# Reading an antibody interface on a GNAT acetyltransferase

The target is a GNAT family acetyltransferase from Bacillota: MISPEIIHVNYIKKEAQTGSYCGMRYRLSKGKNEEGDCMDVTIWPEPFCFVKTPAEQKTTKQFSLTQEGCLEAVAWLNEQHKKGSYR

The starting binder is an antibody Fv: VH: QVQLQQSGPRLVRPSQTLSLTCAISGDSVGAAYTFWSWIRQSPSRGLEWLGRTYYFKKWINDYAVSVKSRITVNPDTSRNQFTLQLNSVTPEDTALYYCARFSLGDGDEVILAFDYWGQGTLVTVSS VL: QSALTQPASVSGSPGQSITISCTGTSSDIGSFNYVNWYQQHPDKAPKVLLYETSKRPSGVSSRFSGSKSGNTASLTISGLQAEDQADYHCSSAASNGDLVFGGGTKLTVL

Here is the predicted structure of the unmutated complex.
Amino acid sequence: MISPEIIHVNYIKKEAQTGSYCGMRYRLSKGKNEEGDCMDVTIWPEPFCFVKTPAEQKTTKQFSLTQEGCLEAVAWLNEQHKKGSYR
Amino acid sequence: QVQLQQSGPRLVRPSQTLSLTCAISGDSVGAAYTFWSWIRQSPSRGLEWLGRTYYFKKWINDYAVSVKSRITVNPDTSRNQFTLQLNSVTPEDTALYYCARFSLGDGDEVILAFDYWGQGTLVTVSS
Amino acid sequence: QSALTQPASVSGSPGQSITISCTGTSSDIGSFNYVNWYQQHPDKAPKVLLYETSKRPSGVSSRFSGSKSGNTASLTISGLQAEDQADYHCSSAASNGDLVFGGGTKLTVL
């Protein structure tokens, strides 16, 4: 599973964080919605990086840009890995 | 000041269950963004993270792959402590066991590491 | 075997600089900017020395510095002092969901 200790709001406020877990790639980044700043969490299958992966292979969900949102994002990432056809 | 005080038996026979308790003062086992972990140390393996418990909307437990089938970590909010149970022990489970805190708070002085440790409990598994 | 590889021992004289390496794989140190270093004196619990590869907690001397390149993290101790004699442990998150440690390095100050 993806460890919650490695995902912290203070990192994501400054720059995007990318990782991999058993065939699933993920990126957490600062985003924007109607209420202001948020956190965009994107997943896609390996092997390519975010930029080179076609948009139709990506799934994005928004979370609050807070440490609570980071914990929710980790839970969502692990659920998506469990449900998906990854390794 | 946060302090972790460990207790439990130091000799366990093979196939039995290893049980340890970590009592917390200066913090709460249910504190937001705070993970309560068990880590063991042996000469052959060094430090080894075993698992954790924490509260986020519900109690969550995460366990190391190597022990996942045998481990349980339980919080006890009424006594402000958490426990380790490791089933079906073998001599390979002989180690110095620590409890430790990991805080994910959003303050400026957050140390993203195991910042407070118990005193350690040497547990020997032998006949 | 520990998941991360550290030298079993290193030594130095007072005033010198030494470096302790911590080598993992693309599945841990190579994938995460999350290397912690712990100092452990005899019969004591480990103490946080560095976190997030290079950050120092309040109260930790600037003589301790950290970096990583590829799959290898490094702890550098400059201006070596007698009280630096201890065991040093590195740790990282791993892609299988574990937190993993190195085997530890005994530092001797001669």

Antibody residues carry H: for the heavy chain or L: for the light chain and are numbered sequentially along each. Target residues have no prefix, so H8 is a target histidine.

The site centres on the target's N-terminal stretch, M1 to Y11, where both antibody chains meet and H:R52 forms a salt bridge with E5. Beside it, the heavy chain covers a helix whose hydrophobic L71 sits among the polar Q67, E68 and E72.

Every structure and outcome here is computed by a prediction model, with nothing measured in an assay. Each step modifies the running best, initially the starting design, and is compared with it.

## The heavy loops between H8 and L71

Step 1 makes H:L104F and H:L112F in CDR-H3. The first leucine touches E5, H8 and Q67, the second H8 and Y11. Predicted affinity holds about level, and the starting design stays. H:F104 lies against Q67 and L71, while H:F112 keeps only H8. H:D106 gains a hydrogen bond to the Q67 backbone as L:E52 loses one to Y11, so gains and losses may cancel.

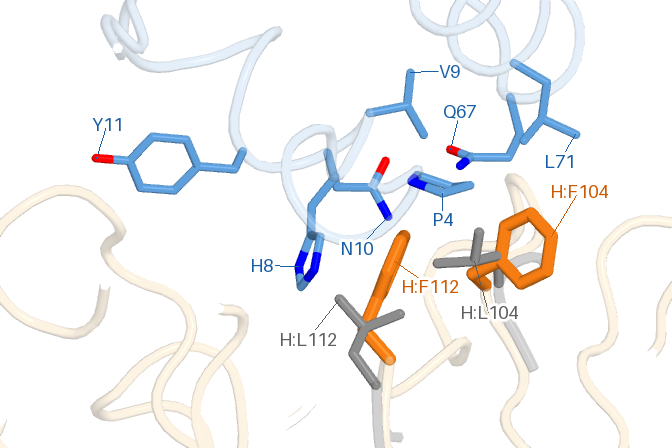
H:L104F and H:L112F near H8, Y11, Q67 and L71, with old side chains gray, new ones orange and target residues blue. The close-ups each come from a single predicted structure, whose polar contacts are dashed; the discussion ignores those that don't recur across predictions.

Step 2 combines H:Y33K, H:F102N, L:S31H and L:N96L. H:Y33 rests on Q67 and L71, and H:F102 on E5; L:S31 has no steady partner, and L:N96 grazes M1 and Y21. Computed binding goes down sharply. The model cannot place this variant confidently, leaving no contacts to interpret, though trading two interface rings for polar side chains is a plausible cost.

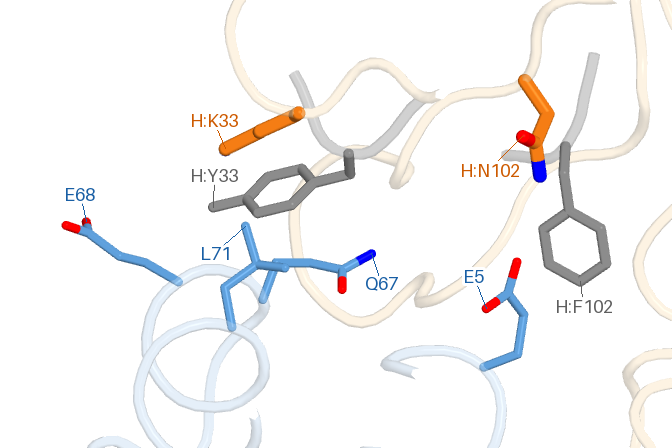
H:Y33K and H:F102N with E5, Q67, E68 and L71.

Step 3 pairs H:Y33F in CDR-H1 with H:L104I. The tyrosine touches Q67 and L71, the leucine E5, H8 and Q67. Predicted affinity rises greatly, making this the running best. H:F33 adds E68 to its contacts, and H:I104 meets E5 and L71 while its backbone hydrogen-bonds to H8. Shedding the hydroxyl may help the ring settle beside L71, but either substitution could be responsible.

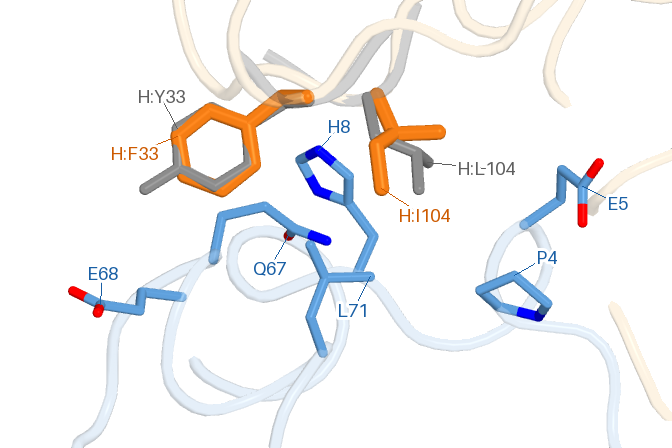
H:Y33F and H:L104I among E5, H8, Q67, E68 and L71.

## Both chains around E5 and I6

Step 4 tries H:I104L with L:F32G in CDR-L1. The isoleucine contacts E5 and L71, and the phenylalanine covers I6. The variant scores below the running best. H:L104 trades L71 for H8 and Q67, the glycine makes no stable contact, and L:Y34 loses its hydrogen bond to the I6 backbone. Uncovering hydrophobic I6 may contribute.

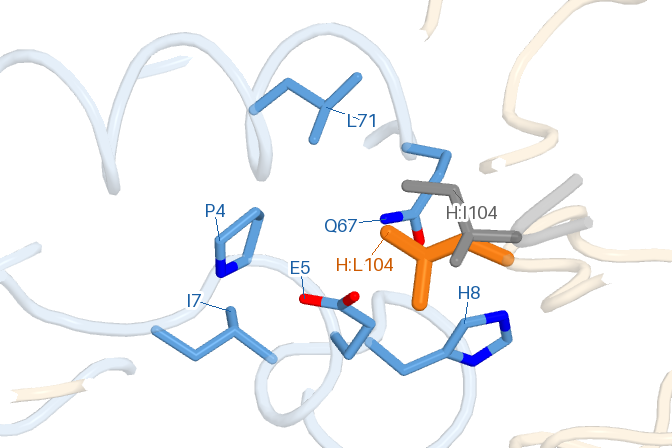
H:I104L beside E5, H8, Q67 and L71.

Step 5 brings H:D106R, L:F32H, L:G97D and L:L99F. H:D106 skims H8, V9 and N10, L:F32 touches I6, L:G97 shares a backbone hydrogen bond with M1, and L:L99 leans on E5. Predicted affinity falls steeply. H:R106 forms a salt bridge with E68 and L:F99 still reaches E5, but L:H32 hardly meets I6 and L:D97 has no steady partner. Backbone bonds from H:G105 to H8 and L:N96 to M1 also vanish. These scattered losses probably outweigh the new charge pair.

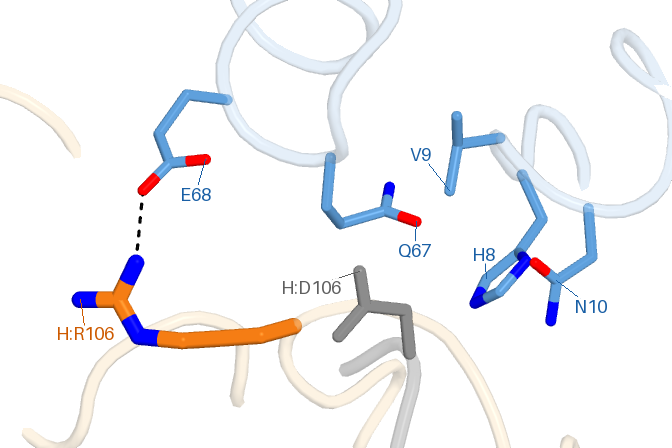
H:D106R with H8, V9, N10 and E68.

Step 6 repeats H:I104L and L:F32G, adding H:F35L and L:Y34P. Beforehand, H:I104 touches E5 and L71, H:F35 touches P4 and E5, and both light-chain rings lie on I6, with L:Y34 also bonding to its backbone. Computed binding goes up, and all four substitutions carry forward.

H:L35 keeps P4 and E5, H:L104 spans P4, E5, H8 and Q67, L:P34 meets I6 and Y11, and L:G32 brushes T18. H:R52 gains a hydrogen bond to S3 and H:Y54 reaches P4, although backbone bonds to M1 are lost. Comparison with step 4 points to H:F35L, L:Y34P or both; smaller side chains perhaps let the N-terminal helix seat more closely.

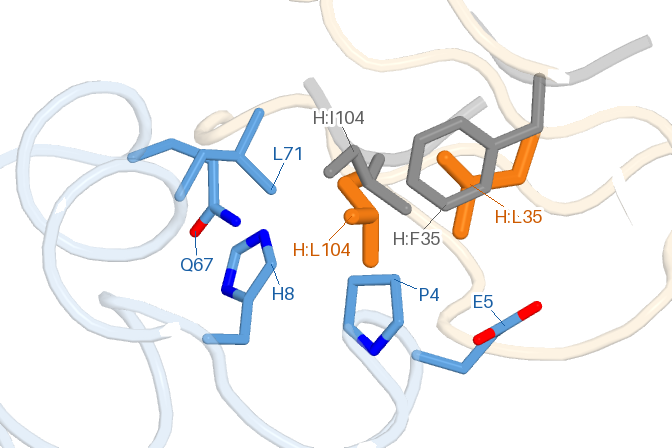
H:I104L and H:F35L around P4, E5, H8 and Q67.

Step 7 introduces L:P34A and L:L99V, where proline contacts I6 and Y11 and leucine contacts E5. This pair scores below the running best. Alanine holds neither partner, valine scarcely reaches E5, and H:L104 loses its packing against E5 and H8. The trimmed side chains seem too small to fill their spaces.

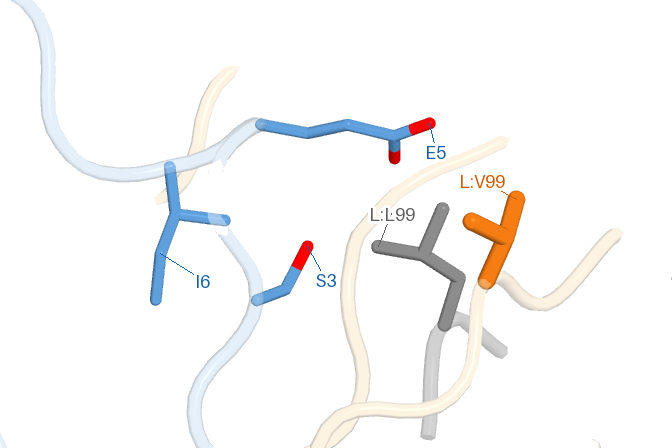
L:L99V next to S3, E5 and I6.

## CDR-H3 and CDR-H2

Step 8 makes H:F102Y, at a ring lying on E5, and H:L112I, at a leucine touching H8 and Y11. Predicted affinity falls. Both keep their partners, and the tyrosine adds a hydrogen bond to the E5 backbone. However, the bonds from H:R52 to S3 and H:G107 to N10 disappear, suggesting that accommodating one or both substitutions disturbs the neighbours.

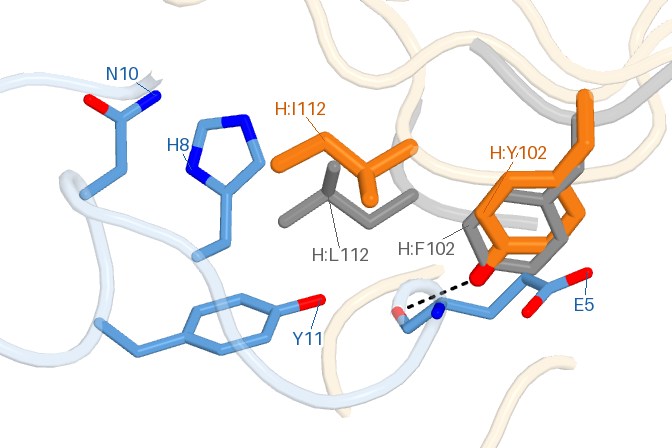
H:F102Y and H:L112I with E5, H8, N10 and Y11.

Step 9 is H:F56L alone, replacing a CDR-H2 ring that lies across E68, L71 and E72. The result scores far below the running best. Leucine retains L71 and E72 but misses E68, and CDR-H3 loses contacts with H8, N10 and Y11. A broad ring can cover both a leucine and the carbon stems of glutamates, which probably steadies the heavy chain here.

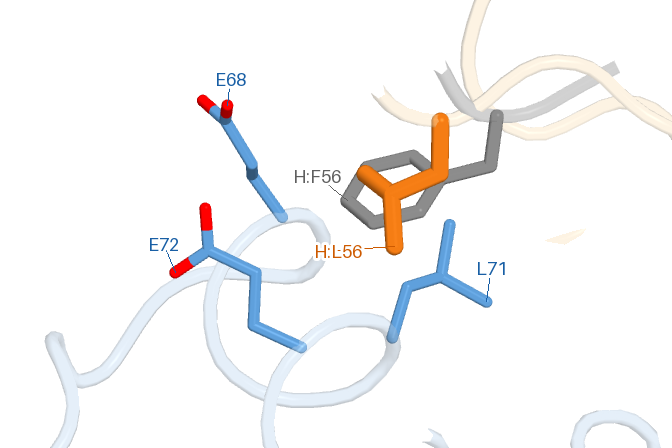
H:F56L against E68, L71 and E72.

## The rim and the packing around E5

Step 10 combines L:S31T and L:G97I. The serine touches G19 and hydrogen-bonds through its backbone to T18; the glycine lightly brushes M1, S3 and Y21. Computed binding goes down. Threonine only grazes T18, isoleucine finds no lasting contact, and L:L99 leaves E5. Branching close to the backbone may not suit the shapes these loops take.

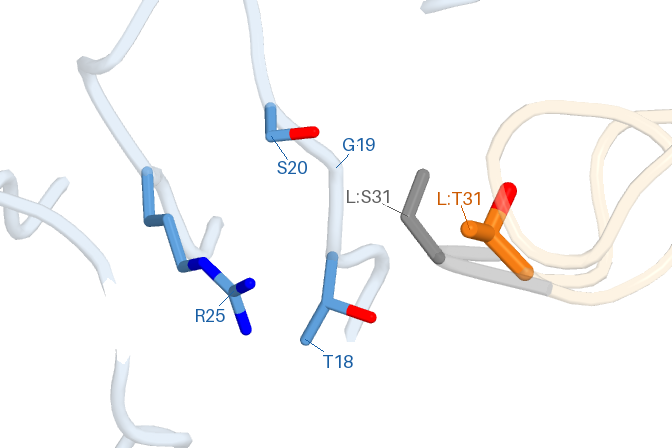
L:S31T near T18, G19, S20 and R25.

In step 11, the sole substitution is H:F102M, at the ring against E5. Predicted affinity falls. Methionine still touches E5, but H:L35 and H:R52 stop packing against it, and H:R52 loses its bond to S3. A few contacts appear elsewhere, yet the rigid phenyl ring seems to organise this cluster better than a flexible chain.

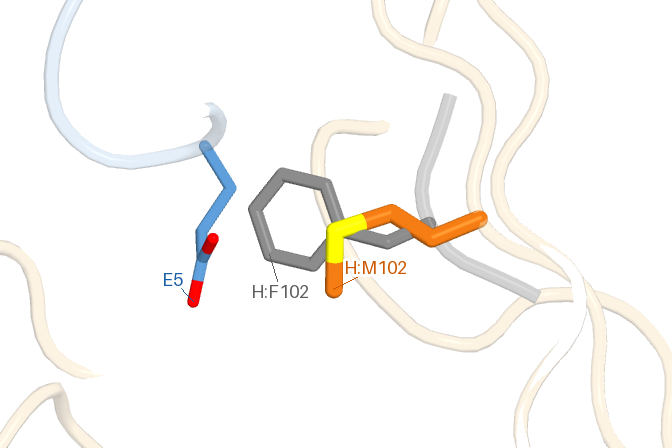
H:F102M beside E5.

Step 12 makes H:K57R, L:S27M, L:A93G and L:L99V. The lysine forms a salt bridge with E72, the serine skims S20, the alanine touches I6 and the leucine E5. Together the substitutions score below the running best. Arginine keeps the bridge and adds packing, while methionine remains marginal. Glycine and valine nearly lose I6 and E5, so thinner CDR-L3 packing is a likely cause, though none of the four is isolated.

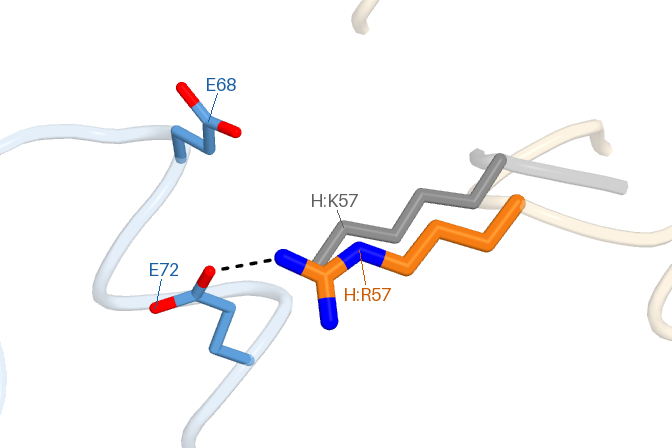
H:K57R with E68 and E72.

## CDR-L3 and the surface around C22

Step 13 tries L:S95Y, where serine shares a backbone hydrogen bond with C22. Computed binding goes up, and the variant becomes the running best. Tyrosine preserves that bond, nestles against S20, Y21, C22 and E46, and hydrogen-bonds to E46 and the G23 backbone. The gain belongs to this substitution, probably because its ring covers fresh surface while its hydroxyl finds polar partners.

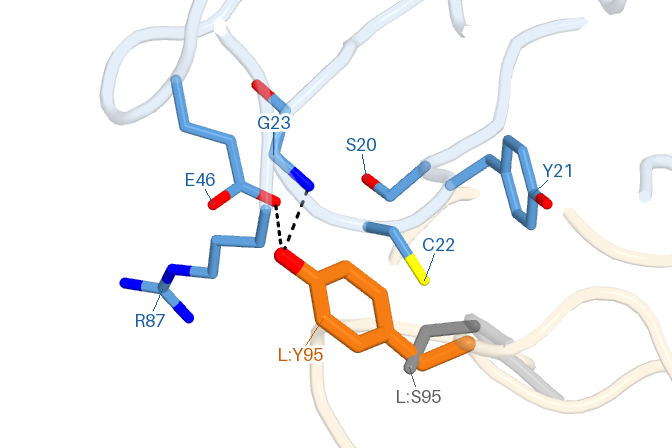
L:S95Y among S20, Y21, C22, G23 and E46.

Step 14 pairs L:Y95S with L:L99E. The tyrosine engages S20 through G23 and E46, and the leucine touches S3 and E5. Predicted affinity falls. Serine merely grazes Y21, and the new glutamate sits near the equally negative E5. Lost packing and charge repulsion may both contribute.

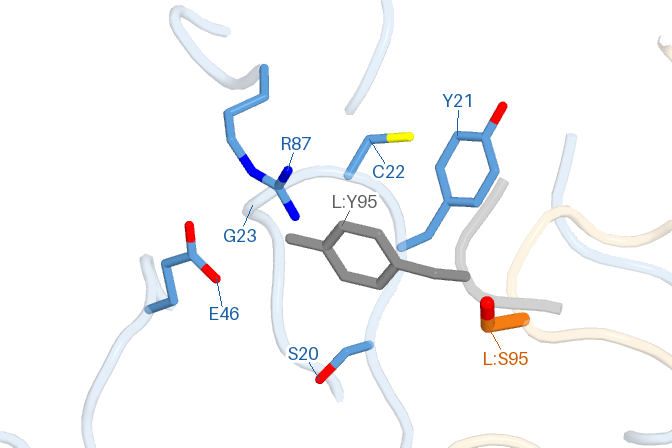
L:Y95S with S20, Y21, C22, G23 and E46.

Step 15 joins L:Y95S, at that same patch, to L:A93N, where alanine touches I6. The variant scores below the running best. Asparagine keeps I6, but serine has only a glancing contact with Y21, and H:R52 lets go of S3. Given step 13, removing the tyrosine could explain the drop, leaving asparagine's own effect uncertain.

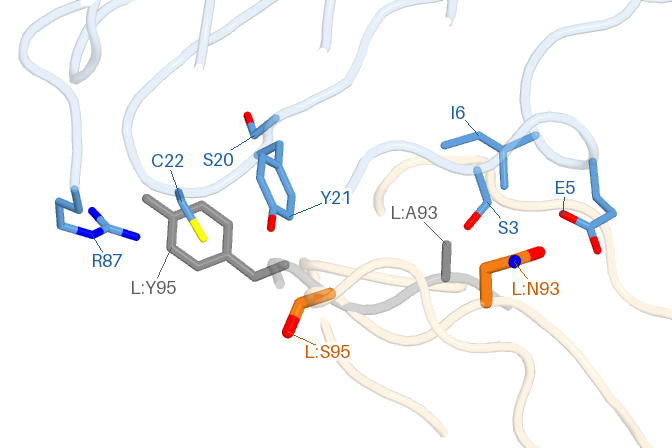
L:Y95S and L:A93N near S3, I6, Y21 and C22.

## The whole interface

The overall best is the step 13 design, which scores far above the start and carries H:Y33F, H:F35L, L:F32G, L:Y34P and L:S95Y.

Its sequence is: VH: QVQLQQSGPRLVRPSQTLSLTCAISGDSVGAAFTLWSWIRQSPSRGLEWLGRTYYFKKWINDYAVSVKSRITVNPDTSRNQFTLQLNSVTPEDTALYYCARFSLGDGDEVILAFDYWGQGTLVTVSS VL: QSALTQPASVSGSPGQSITISCTGTSSDIGSGNPVNWYQQHPDKAPKVLLYETSKRPSGVSSRFSGSKSGNTASLTISGLQAEDQADYHCSSAAYNGDLVFGGGTKLTVL

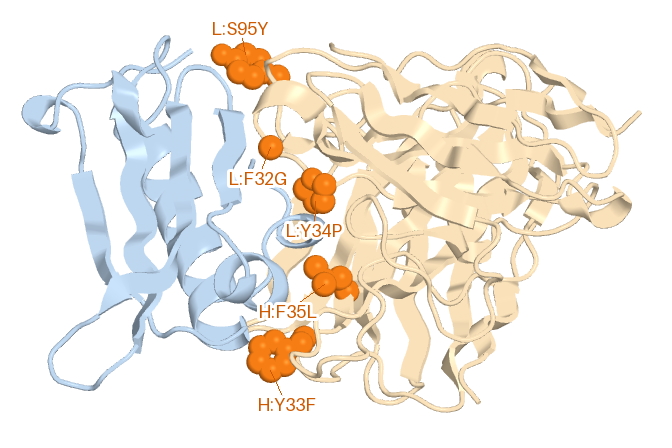
The final complex, with the target pale blue, the binder pale orange and side chains that differ from the start as orange spheres.

The predictions favor aromatic cover in three places: phenylalanines at H:33 and H:56 over the L71 helix, phenylalanine at H:102 against E5, and tyrosine at L:95 beside C22 and E46. Single substitutions support the last three positions, while the case for H:33 rests on a pair.

Along the N-terminal stretch, they favor compact nonpolar side chains: leucines at H:35, H:104, H:112 and L:99, with L:P34 and L:A93 on I6. These preferences come from combined substitutions and can depend on the neighbours. Positive H:R52 and H:K57 pair with E5 and E72, and the CDR-H3 backbone bonds to H8 and N10.

The predictions argue against replacing the rings at H:56, H:102 or L:95 with leucine, methionine and serine, respectively. More tentatively, they disfavor shrinking L:P34, L:A93 or L:L99, adding branched bulk at L:31 and L:97, and placing a negative charge beside E5. A new hydrogen bond or salt bridge looks most useful when the surrounding contacts survive it.